A binder to this site on a putative BioC-family methyltransferase from Deinococcus faces a mixed chemical problem. The surface combines a strand edge offering backbone hydrogen bonds, a broad patch of nonpolar side chains, and several arginines. The starting design, a 75-residue minibinder, meets it mainly with a strand and its first helix.

Target sequence: MLDIGAGAGHGLGALAWRGHTGRAVGVDPIPGLGVTAGQAEALPFPDGTFDVALLVRVLAHLPDPARALAEAWRVLRPGGQLVLAAQGADHLAGTWRALGRPTSANGPDNALREALQAAGHPAWRLDVRLPVTLTADNAEALVESYGLRLTINPARFPITDRLHLCVYIAVKS

Starting binder: MRPVEVSLRRFSPDFSPETFRRVVKTLKLVVRIFVDDFFDKAGLDDTPSAFSRFEKSLSAVSFRLALRLRRRRQQ

Computed backbone of the complex, before any changes:
Amino acid sequence: MLDIGAGAGHGLGALAWRGHTGRAVGVDPIPGLGVTAGQAEALPFPDGTFDVALLVRVLAHLPDPARALAEAWRVLRPGGQLVLAAQGADHLAGTWRALGRPTSANGPDNALREALQAAGHPAWRLDVRLPVTLTADNAEALVESYGLRLTINPARFPITDRLHLCVYIAVKS
Amino acid sequence: MRPVEVSLRRFSPDFSPETFRRVVKTLKLVVRIFVDDFFDKAGLDDTPSAFSRFEKSLSAVSFRLALRLRRRRQQ
């Protein structure tokens, strides 16, 4: 399994903690501990190396998404899975409204669909919506983790909201 | 609490049963990474409960999809 845009390797650490026995490799241009240095548009791996390639909340931020998809496809073995994921339009929509930042209808999930269509890879799309309740303290921690400077009005919390993940999976023939 | 919603919007050919099982395993893994990262960043500590509800919902959906894929192959 290859995690493209792995950053500090937190996703890989979660896999190891949960007893994932498959080999997991992370790649990022600014890698953390245990992450391979590299760019999504020129992966430092041979053809057919991996059974799964992940681009989670990454593709829309890359300088050349089409090249990154071509590289992710190249490093997959036959029968391997390409996985793209982005936050959907329902992701924390109530919380963002309470913070004065309503979500856009043109979210990163549209970019994923368009990129896959341009690449010509038939894919399944899955939408996952998970309920969550956020306190004002939870919202403050989240805003800080995103590097945002937003005012938290404690009177608007707790908020019952949803996580929303859009996932595309294509299988290499 | 609102129920977990898992919906599938397909625009590709049907997978073999073996490929479908691999896809389901990958989905569970991706969702787990997403939930763990979010709960850590937000200071939430209920990750196991949220993920367990997701797994139950996905198992029910994946069973129905597997039956649909078998019927399509028999036709």
């Amino acid at each position: 399994m290859l995690d493209i845009g792995a950053g500090a390797g937190h996703g890989l650490g979660a896999l190891a903690w949960r007893g994932h026995t498959g080999r997991a490799v992370g790649v990022d241009p600014i890698p953390g501990l245990g992450v391979t240095a590299g760019q999504a548009e020129a992966l430092p791996f041979p053809d057919g190396t991996f059974d799964v390639a992940l681009l989670v909340r990454v593709l829309a931020h890359l300088p050349d998404p089409a090249r990154a998809l071509a590289e992710a496809w190249r490093v997959l073995r036959p029968g391997g899975q390409l996985v793209l994921a982005a936050q959907g339009a329902d992701h924390l929509a109530g919380t963002w409204r309470a913070l004065g930042r309503p979500t856009s209808a043109n979210g990163p999930d549209n970019a994923l669909r368009e990129a896959l269509q341009a690449a010509g890879h038939p894919a399944w799309r899955l939408d996952v919506r998970l309920p969550v309740t956020l306190t004002a303290d939870n919202a403050e921690a989240l805003v800080e983790s995103y590097g945002l400077r937003l005012t938290i009005n404690p009177a608007r919390f707790p908020i019952t909201d949803r996580l929303h993940l859009c996932v595309y999976i294509a299988v290499k023939s | 609490m609102r129920p977990v919603e898992v919906s599938l919007r397909r625009f590709s050919p049907d997978f073999s049963p073996e490929t479908f099982r691999r896809v389901v395993k990958t989905l569970k893994l991706v969702v787990r990474i997403f939930v763990d990262d979010f709960f850590d960043k937000a200071g939430l500590d209920d990750t196991p409960s949220a993920f367990s509800r997701f797994e139950k919902s996905l198992s029910a959906v994946s069973f129905r999809l597997a039956l649909r894929l078998r019927r399509r192959r028999q036709q």

Nothing here has been assayed: all structures and all effects on binding are model predictions. Each trial modifies the reference, the best design so far. Residues belong to the binder unless identified as the target's.

## Trial 1

With M1L+R10S+T26L+L29I, affinity for the target will probably stay put. In the first helix, L26 gives up threonine's hydrogen bond to target Q81 but adds nonpolar contact with target V52 and V83, while I29 still rests on target L15. Loop residues 1 and 10 loosen their hold. Gains and losses may cancel, and the starting design remains the reference.

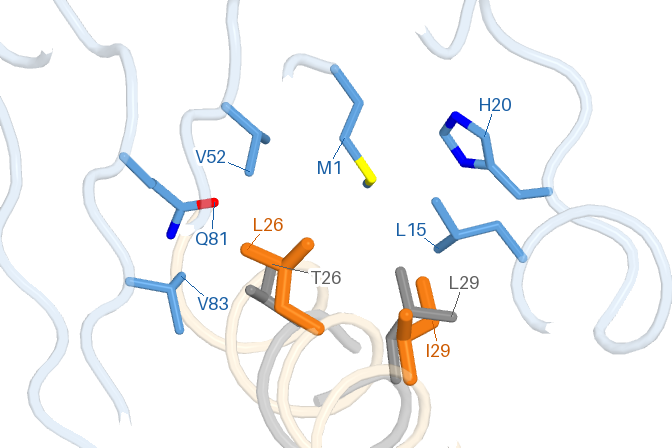
T26L and L29I near target L15, V52, Q81 and V83, with old side chains gray, new ones orange and target residues blue. In every panel, a dashed line is a polar contact in that particular model; the text follows the consensus of the predictions, so the two can differ.

## Trial 2

Benchmarked against the reference, V4I+E5R+L27K+L44F ranks far lower for predicted binding. The binder shifts, losing the backbone bonds of strand residues 5 and 7 to target R129 and D127. R5 replaces a salt bridge to target R162 with a like charge, and K27 brings charge to a nonpolar patch; either could contribute. F44 reaches target V132, but I4 loses target L130.

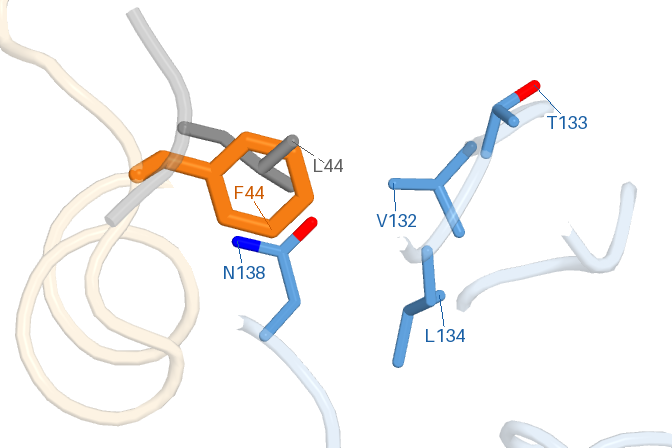
L44F with target V132, T133, L134 and N138.

## Trial 3

Summary for F15M+D36E+F38Y+R53K: a predicted setback. Y38, in the first helix, hydrogen-bonds to target R57, Q87 and H91 but gives up phenylalanine's packing against target L92, L134 and L142. The hydroxyl plausibly draws the ring away from these leucines. E36 preserves the salt bridge to target R18, M15 loses target V171, and K53 makes no stable contact.

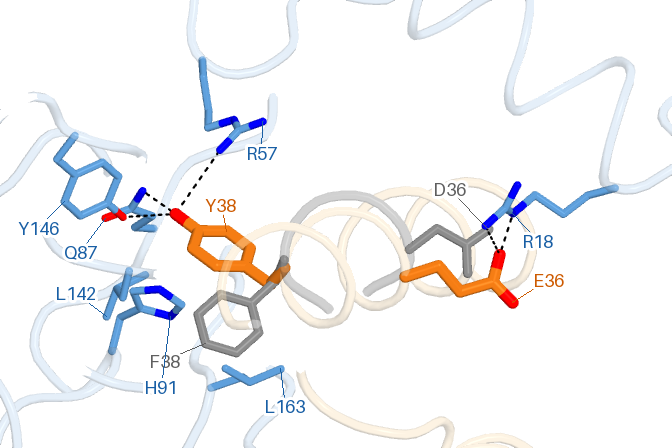
F38Y and D36E with target R18, R57, Q87, H91 and L142.

## Trial 4

For the F15N+T26R+L27M+K41V variant, binding probably improves. R26 lies across target V52, V83 and I169, presumably using its long aliphatic stem. Flexible M27 keeps target L126 and I169 and trades V167 for the target's W124. V41 removes a positive charge near target R57, which may relieve repulsion, while loop residue N15 leaves the surface. No substitution can be credited alone, and all four enter the new reference.

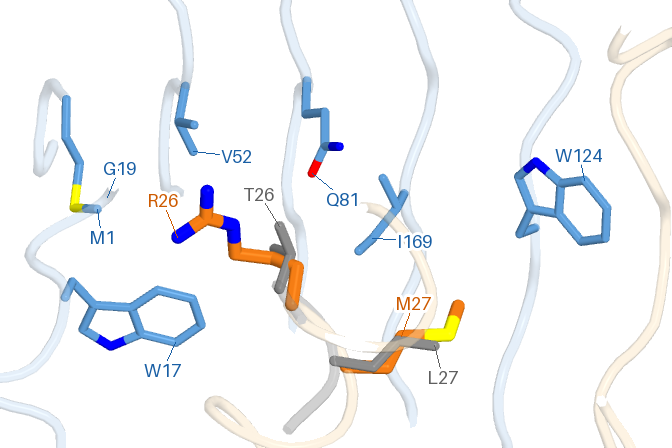
T26R and L27M with target V52, Q81, W124 and I169.

## Trial 5

As a result of R22V+M27I+F39I+L44M, affinity is predicted to fall. Shorter, branched I27 no longer reaches target W124, and neighboring R26 loses target V83 and I169. M44 only grazes target N138, while positions 22 and 39 were marginal already. Thinner packing along the helix may explain the decline.

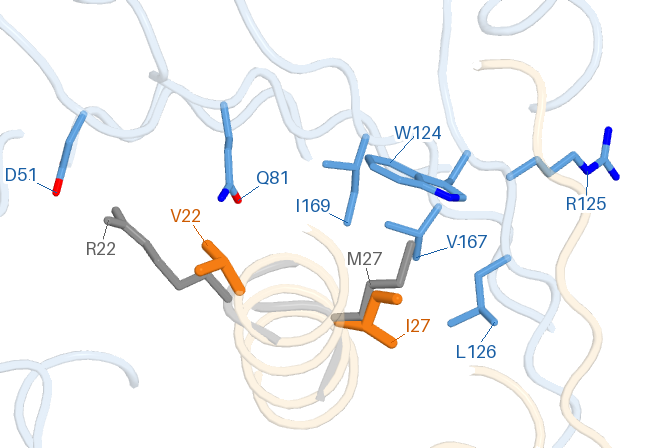
M27I and R22V with target Q81, W124, L126 and I169.

## Trial 6

With S12W+V23Q+A42T+G43E, affinity will probably decrease sharply. Bulky W12, in the loop after the strand, adds contact with target Q117, G120 and H121, but the binder moves and R26 and F38 lose some packing. Q23 hydrogen-bonds to target W124 yet puts an amide in nonpolar surroundings, a possible cost. T42 and E43 change little locally.

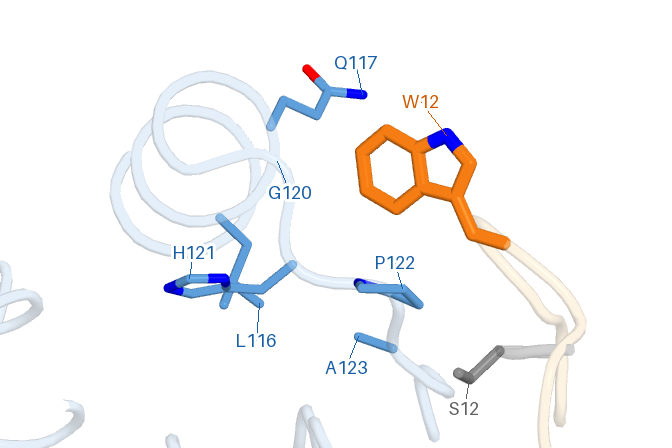
S12W with target Q117, G120, H121 and P122, the old binder overlaid on the new pose.

## Trial 7

Against the reference, S12V+F20W+R26V+L44R ranks lower for predicted binding. Short V26 touches target Q81 but no longer V83, and R44 exchanges packing on target N138 for hydrogen bonds to that residue and the target's T133 backbone. F38 also loses target L142. W20 and V12 both contact target W124, apparently without offsetting these losses.

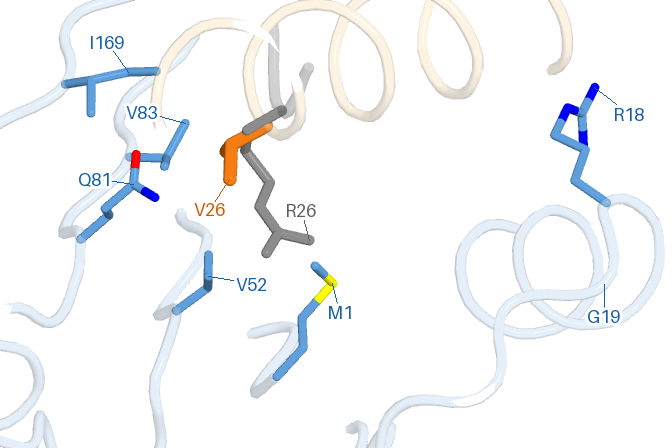
R26V with target V52, Q81, V83 and I169.

## Trial 8

Summary for V4P+R10P+S12D+I33L: a neutral change in the model. P10 settles against target W124 and helical L33 against target L15, whereas P4 and D12 loosen from target L130 and P122. The loops flanking the strand appear to tolerate proline. The reference stands.

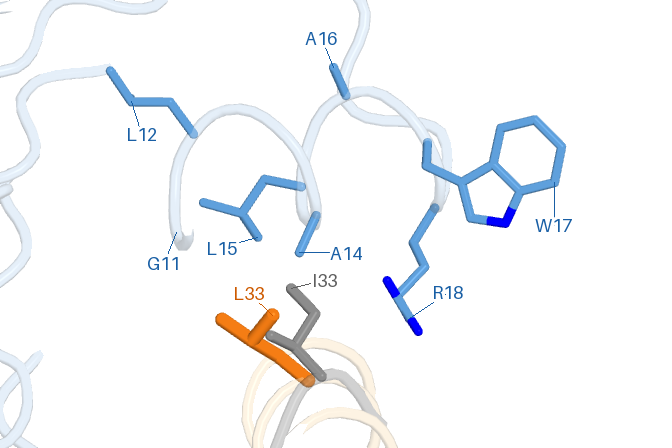
I33L with target A14, L15 and R18.

## Trial 9

For the V6F+L8Y+V30Q+D37L variant, binding probably deteriorates severely. No reliable pose emerges, so only the former contacts can guide interpretation. Larger rings on the strand may crowd target W124 and L126, Q30 makes a contact with target V167 polar, and L37 cannot form aspartate's salt bridge to target R57.

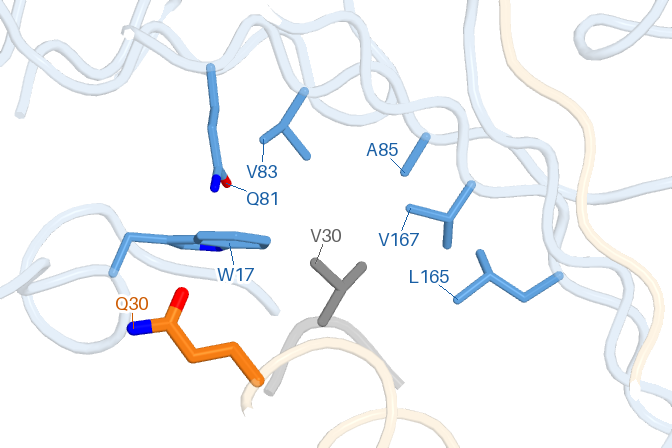
V30Q with target V83, L165 and V167, the variant overlaid on the reference pose.

## Trial 10

As a result of E5V+R9W+R10Y+A42S, predicted affinity is neither gained nor lost. V5 forfeits the salt bridge to target R162, but it and W9 keep their backbone bonds to target R129 and R125. This suggests that strand pairing matters more than these side chains. Y10 gains target W124, S42 loses target L142, and the reference is retained.

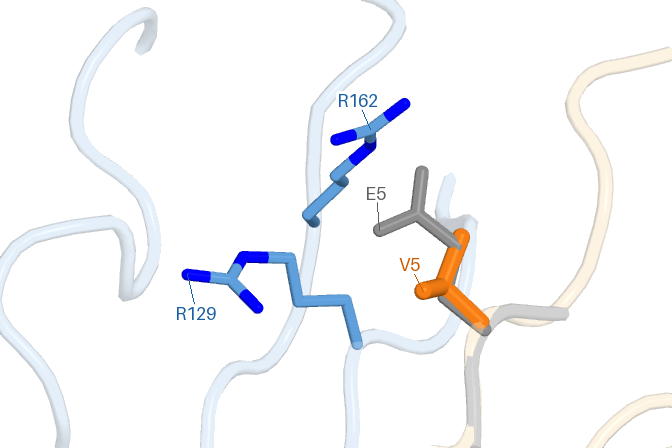
E5V with target R129 and R162.

## Trial 11

With E5F+F20Y+V23P+V31I, affinity will probably drop steeply. F5 stays paired with target R129, and I31 packs more extensively around target V128, but Y20 loses target W124. P23 keeps its contacts, although proline lacks the amide hydrogen a helix needs and could distort it. The changes at 20 and 23 are the likelier causes.

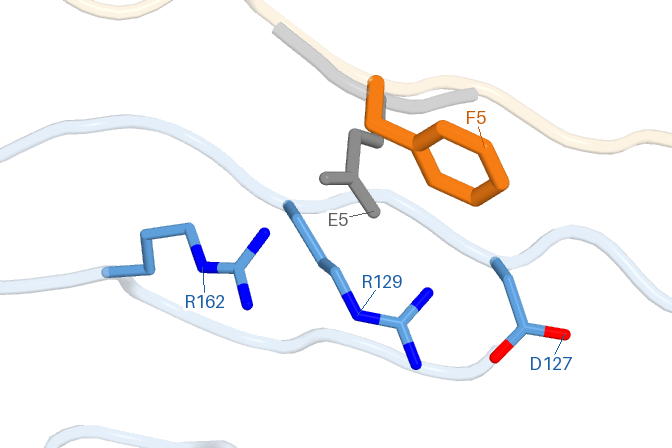
E5F with target D127, R129 and R162.

## Trial 12

Benchmarked against the reference, E5T+R9H+S12A+R26K ranks about equally for predicted binding. K26 keeps target V52 and I169, though not V83, suggesting that lysine's stem can stand in for arginine's. T5 and H9 preserve the strand pairing, and A12 eases off target P122. Nothing is carried forward.

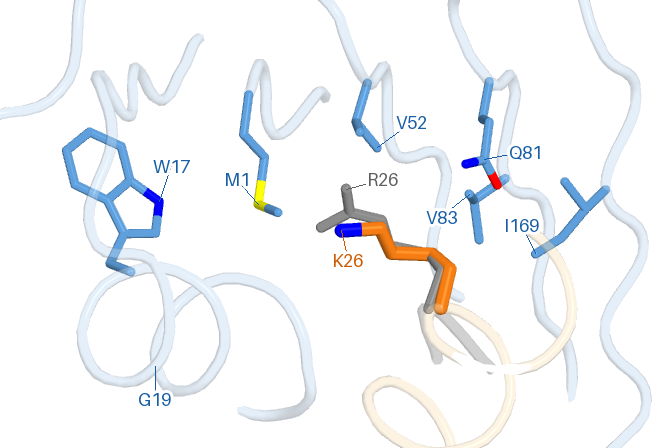
R26K with target V52, V83 and I169.

## Trial 13

Summary for E5Y+R9I+R22G+A50M: no appreciable change expected. Y5 and I9 again keep the backbone bonds, so an aromatic residue at 5 is acceptable. G22 makes a backbone bond to target Q81, and M50, in the second helix, packs against target L130 and P131. These additions bring no evident net benefit, and the reference stays.

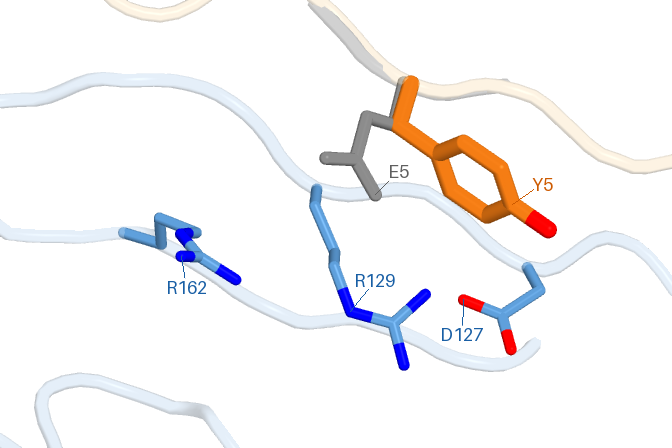
E5Y with target D127, R129 and R162.

## Trial 14

For the L8W+F20Y+V31Y+L44N variant, binding probably worsens greatly, and the model finds no dependable pose. L8 and F20 both lay against target W124, with V31 near target L126 and V128. Enlarging all three may overfill this nonpolar region. N44 also replaces the leucine that rested on target N138.

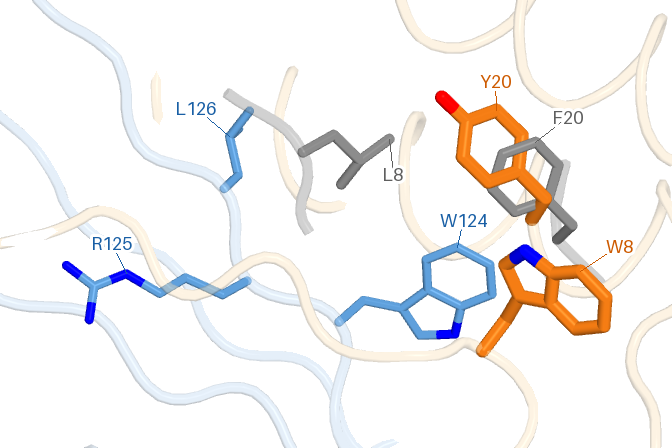
L8W and F20Y with target W124, R125 and L126, the variant overlaid on the reference pose.

## Trial 15

As a result of S7D+L8P+F20Y+L58R, much of the predicted affinity is lost. The binder shifts, and residues 5 and 7 unpair from the target strand. Proline at 8 probably disrupts strand geometry, while D7 could repel target D127. Y20 still meets target W124, and R58 has no stable contact.

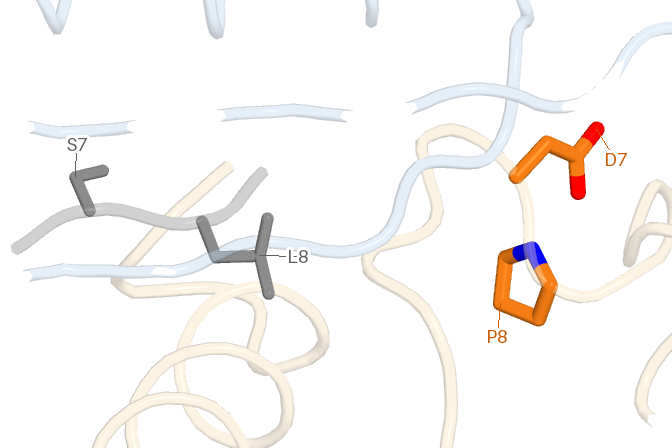
L8P and S7D, the old binder overlaid on the new pose, with no target residue near enough to draw.

## Trial 16

With D14E+F20Y+F38Y+A42S, affinity will probably decrease markedly. Y38 again trades the target's leucines for hydrogen bonds, here to target Q87, H91 and Y146. Y20 keeps target W124, so its contacts reveal no penalty, although every variant carrying it has fared much worse. E14 barely meets the target and A42S was tolerated in trial 10, leaving the tyrosines as the main suspects.

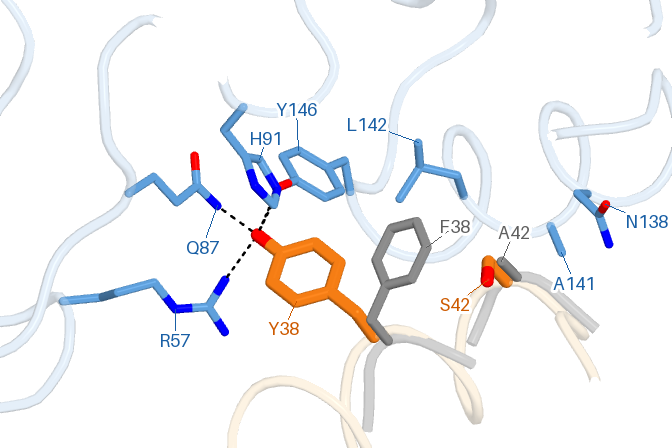
F38Y and A42S with target Q87, H91, N138, L142 and Y146.

## Trial 17

Against the reference, R9Y+R10P+F11P+F34M ranks higher for predicted binding. M34 leaves target Q87 and H91 for target V56, A85 and A86 while keeping L165, suggesting that a flexible chain suits this nonpolar recess better than a ring. Y9 packs against target R125, and the prolines lie along target P122 to W124, perhaps stiffening the loop. R10P was part of a neutral set in trial 8, and individual contributions remain unresolved. This variant becomes the reference.

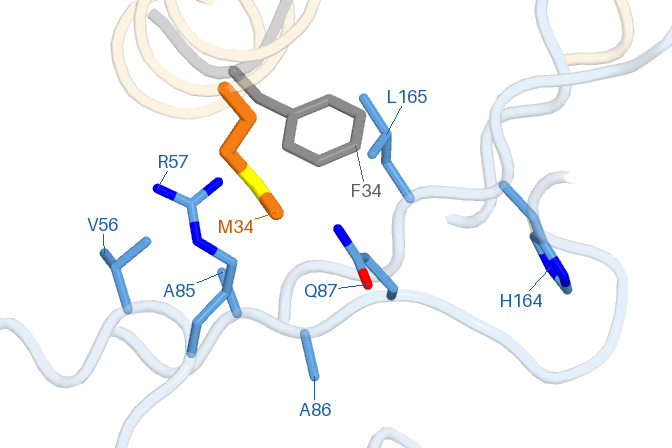
F34M with target V56, A85, A86, Q87 and L165.

## Trial 18

Summary for M1V+Y9W+F39E+L65Y: a neutral change, as predicted by the model. W9 extends to target D127 and Y65, in the second helix, meets target W124. Meanwhile V1 loses target P131, E39 makes no stable contact, and F38 and A42 lose target L142. These changes may balance, and the reference is kept.

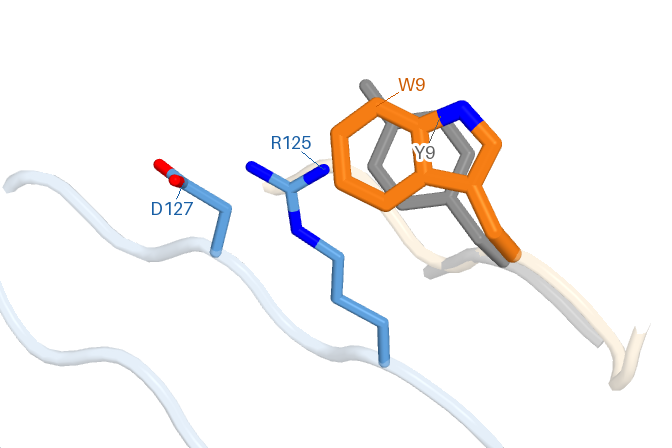
Y9W with target R125 and D127.

## Final design and site requirements

The best design is that of trial 17, which carries R9Y+R10P+F11P+F15N+T26R+L27M+F34M+K41V. It is predicted to bind far better than the start, with a confidently modelled interface.

Final binder: MRPVEVSLYPPSPDNSPETFRRVVKRMKLVVRIMVDDFFDVAGLDDTPSAFSRFEKSLSAVSFRLALRLRRRRQQ

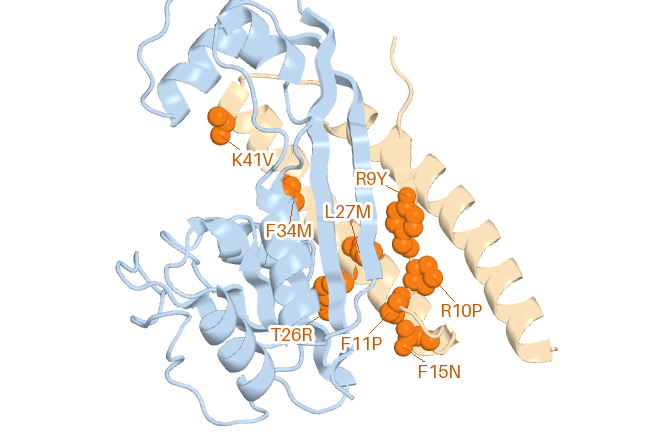
The final complex, with the target pale blue, the binder pale orange and side chains that differ from the start as orange spheres.

Because substitutions came in groups, these preferences are inferences. The predictions favor a strand whose residues 5, 7 and 9 pair with the backbone of target R129, D127 and R125. Side chains at 5 and 9 can vary widely, and the salt bridge to target R162 appears dispensable. Leucine suits position 8, and prolines at 10 and 11 fit beside target W124.

Along the first helix, the predictions favor nonpolar packing: F20 and V23 on target W124, a long arginine or lysine at 26 over target V52 and I169, methionines at 27 and 34, V30 on target V167, and F38 among the target's leucines. The best design also keeps D36 and D37 paired with target R18 and R57, an uncharged residue at 41, and L44 on target N138.

The predictions disfavor sets containing tyrosine at 20 or 38, large rings or proline at 8, proline at 23, or polar residues at 23, 27 and 30. Added hydrogen bonds do not appear to compensate for lost nonpolar packing at 38 or for a displaced binder.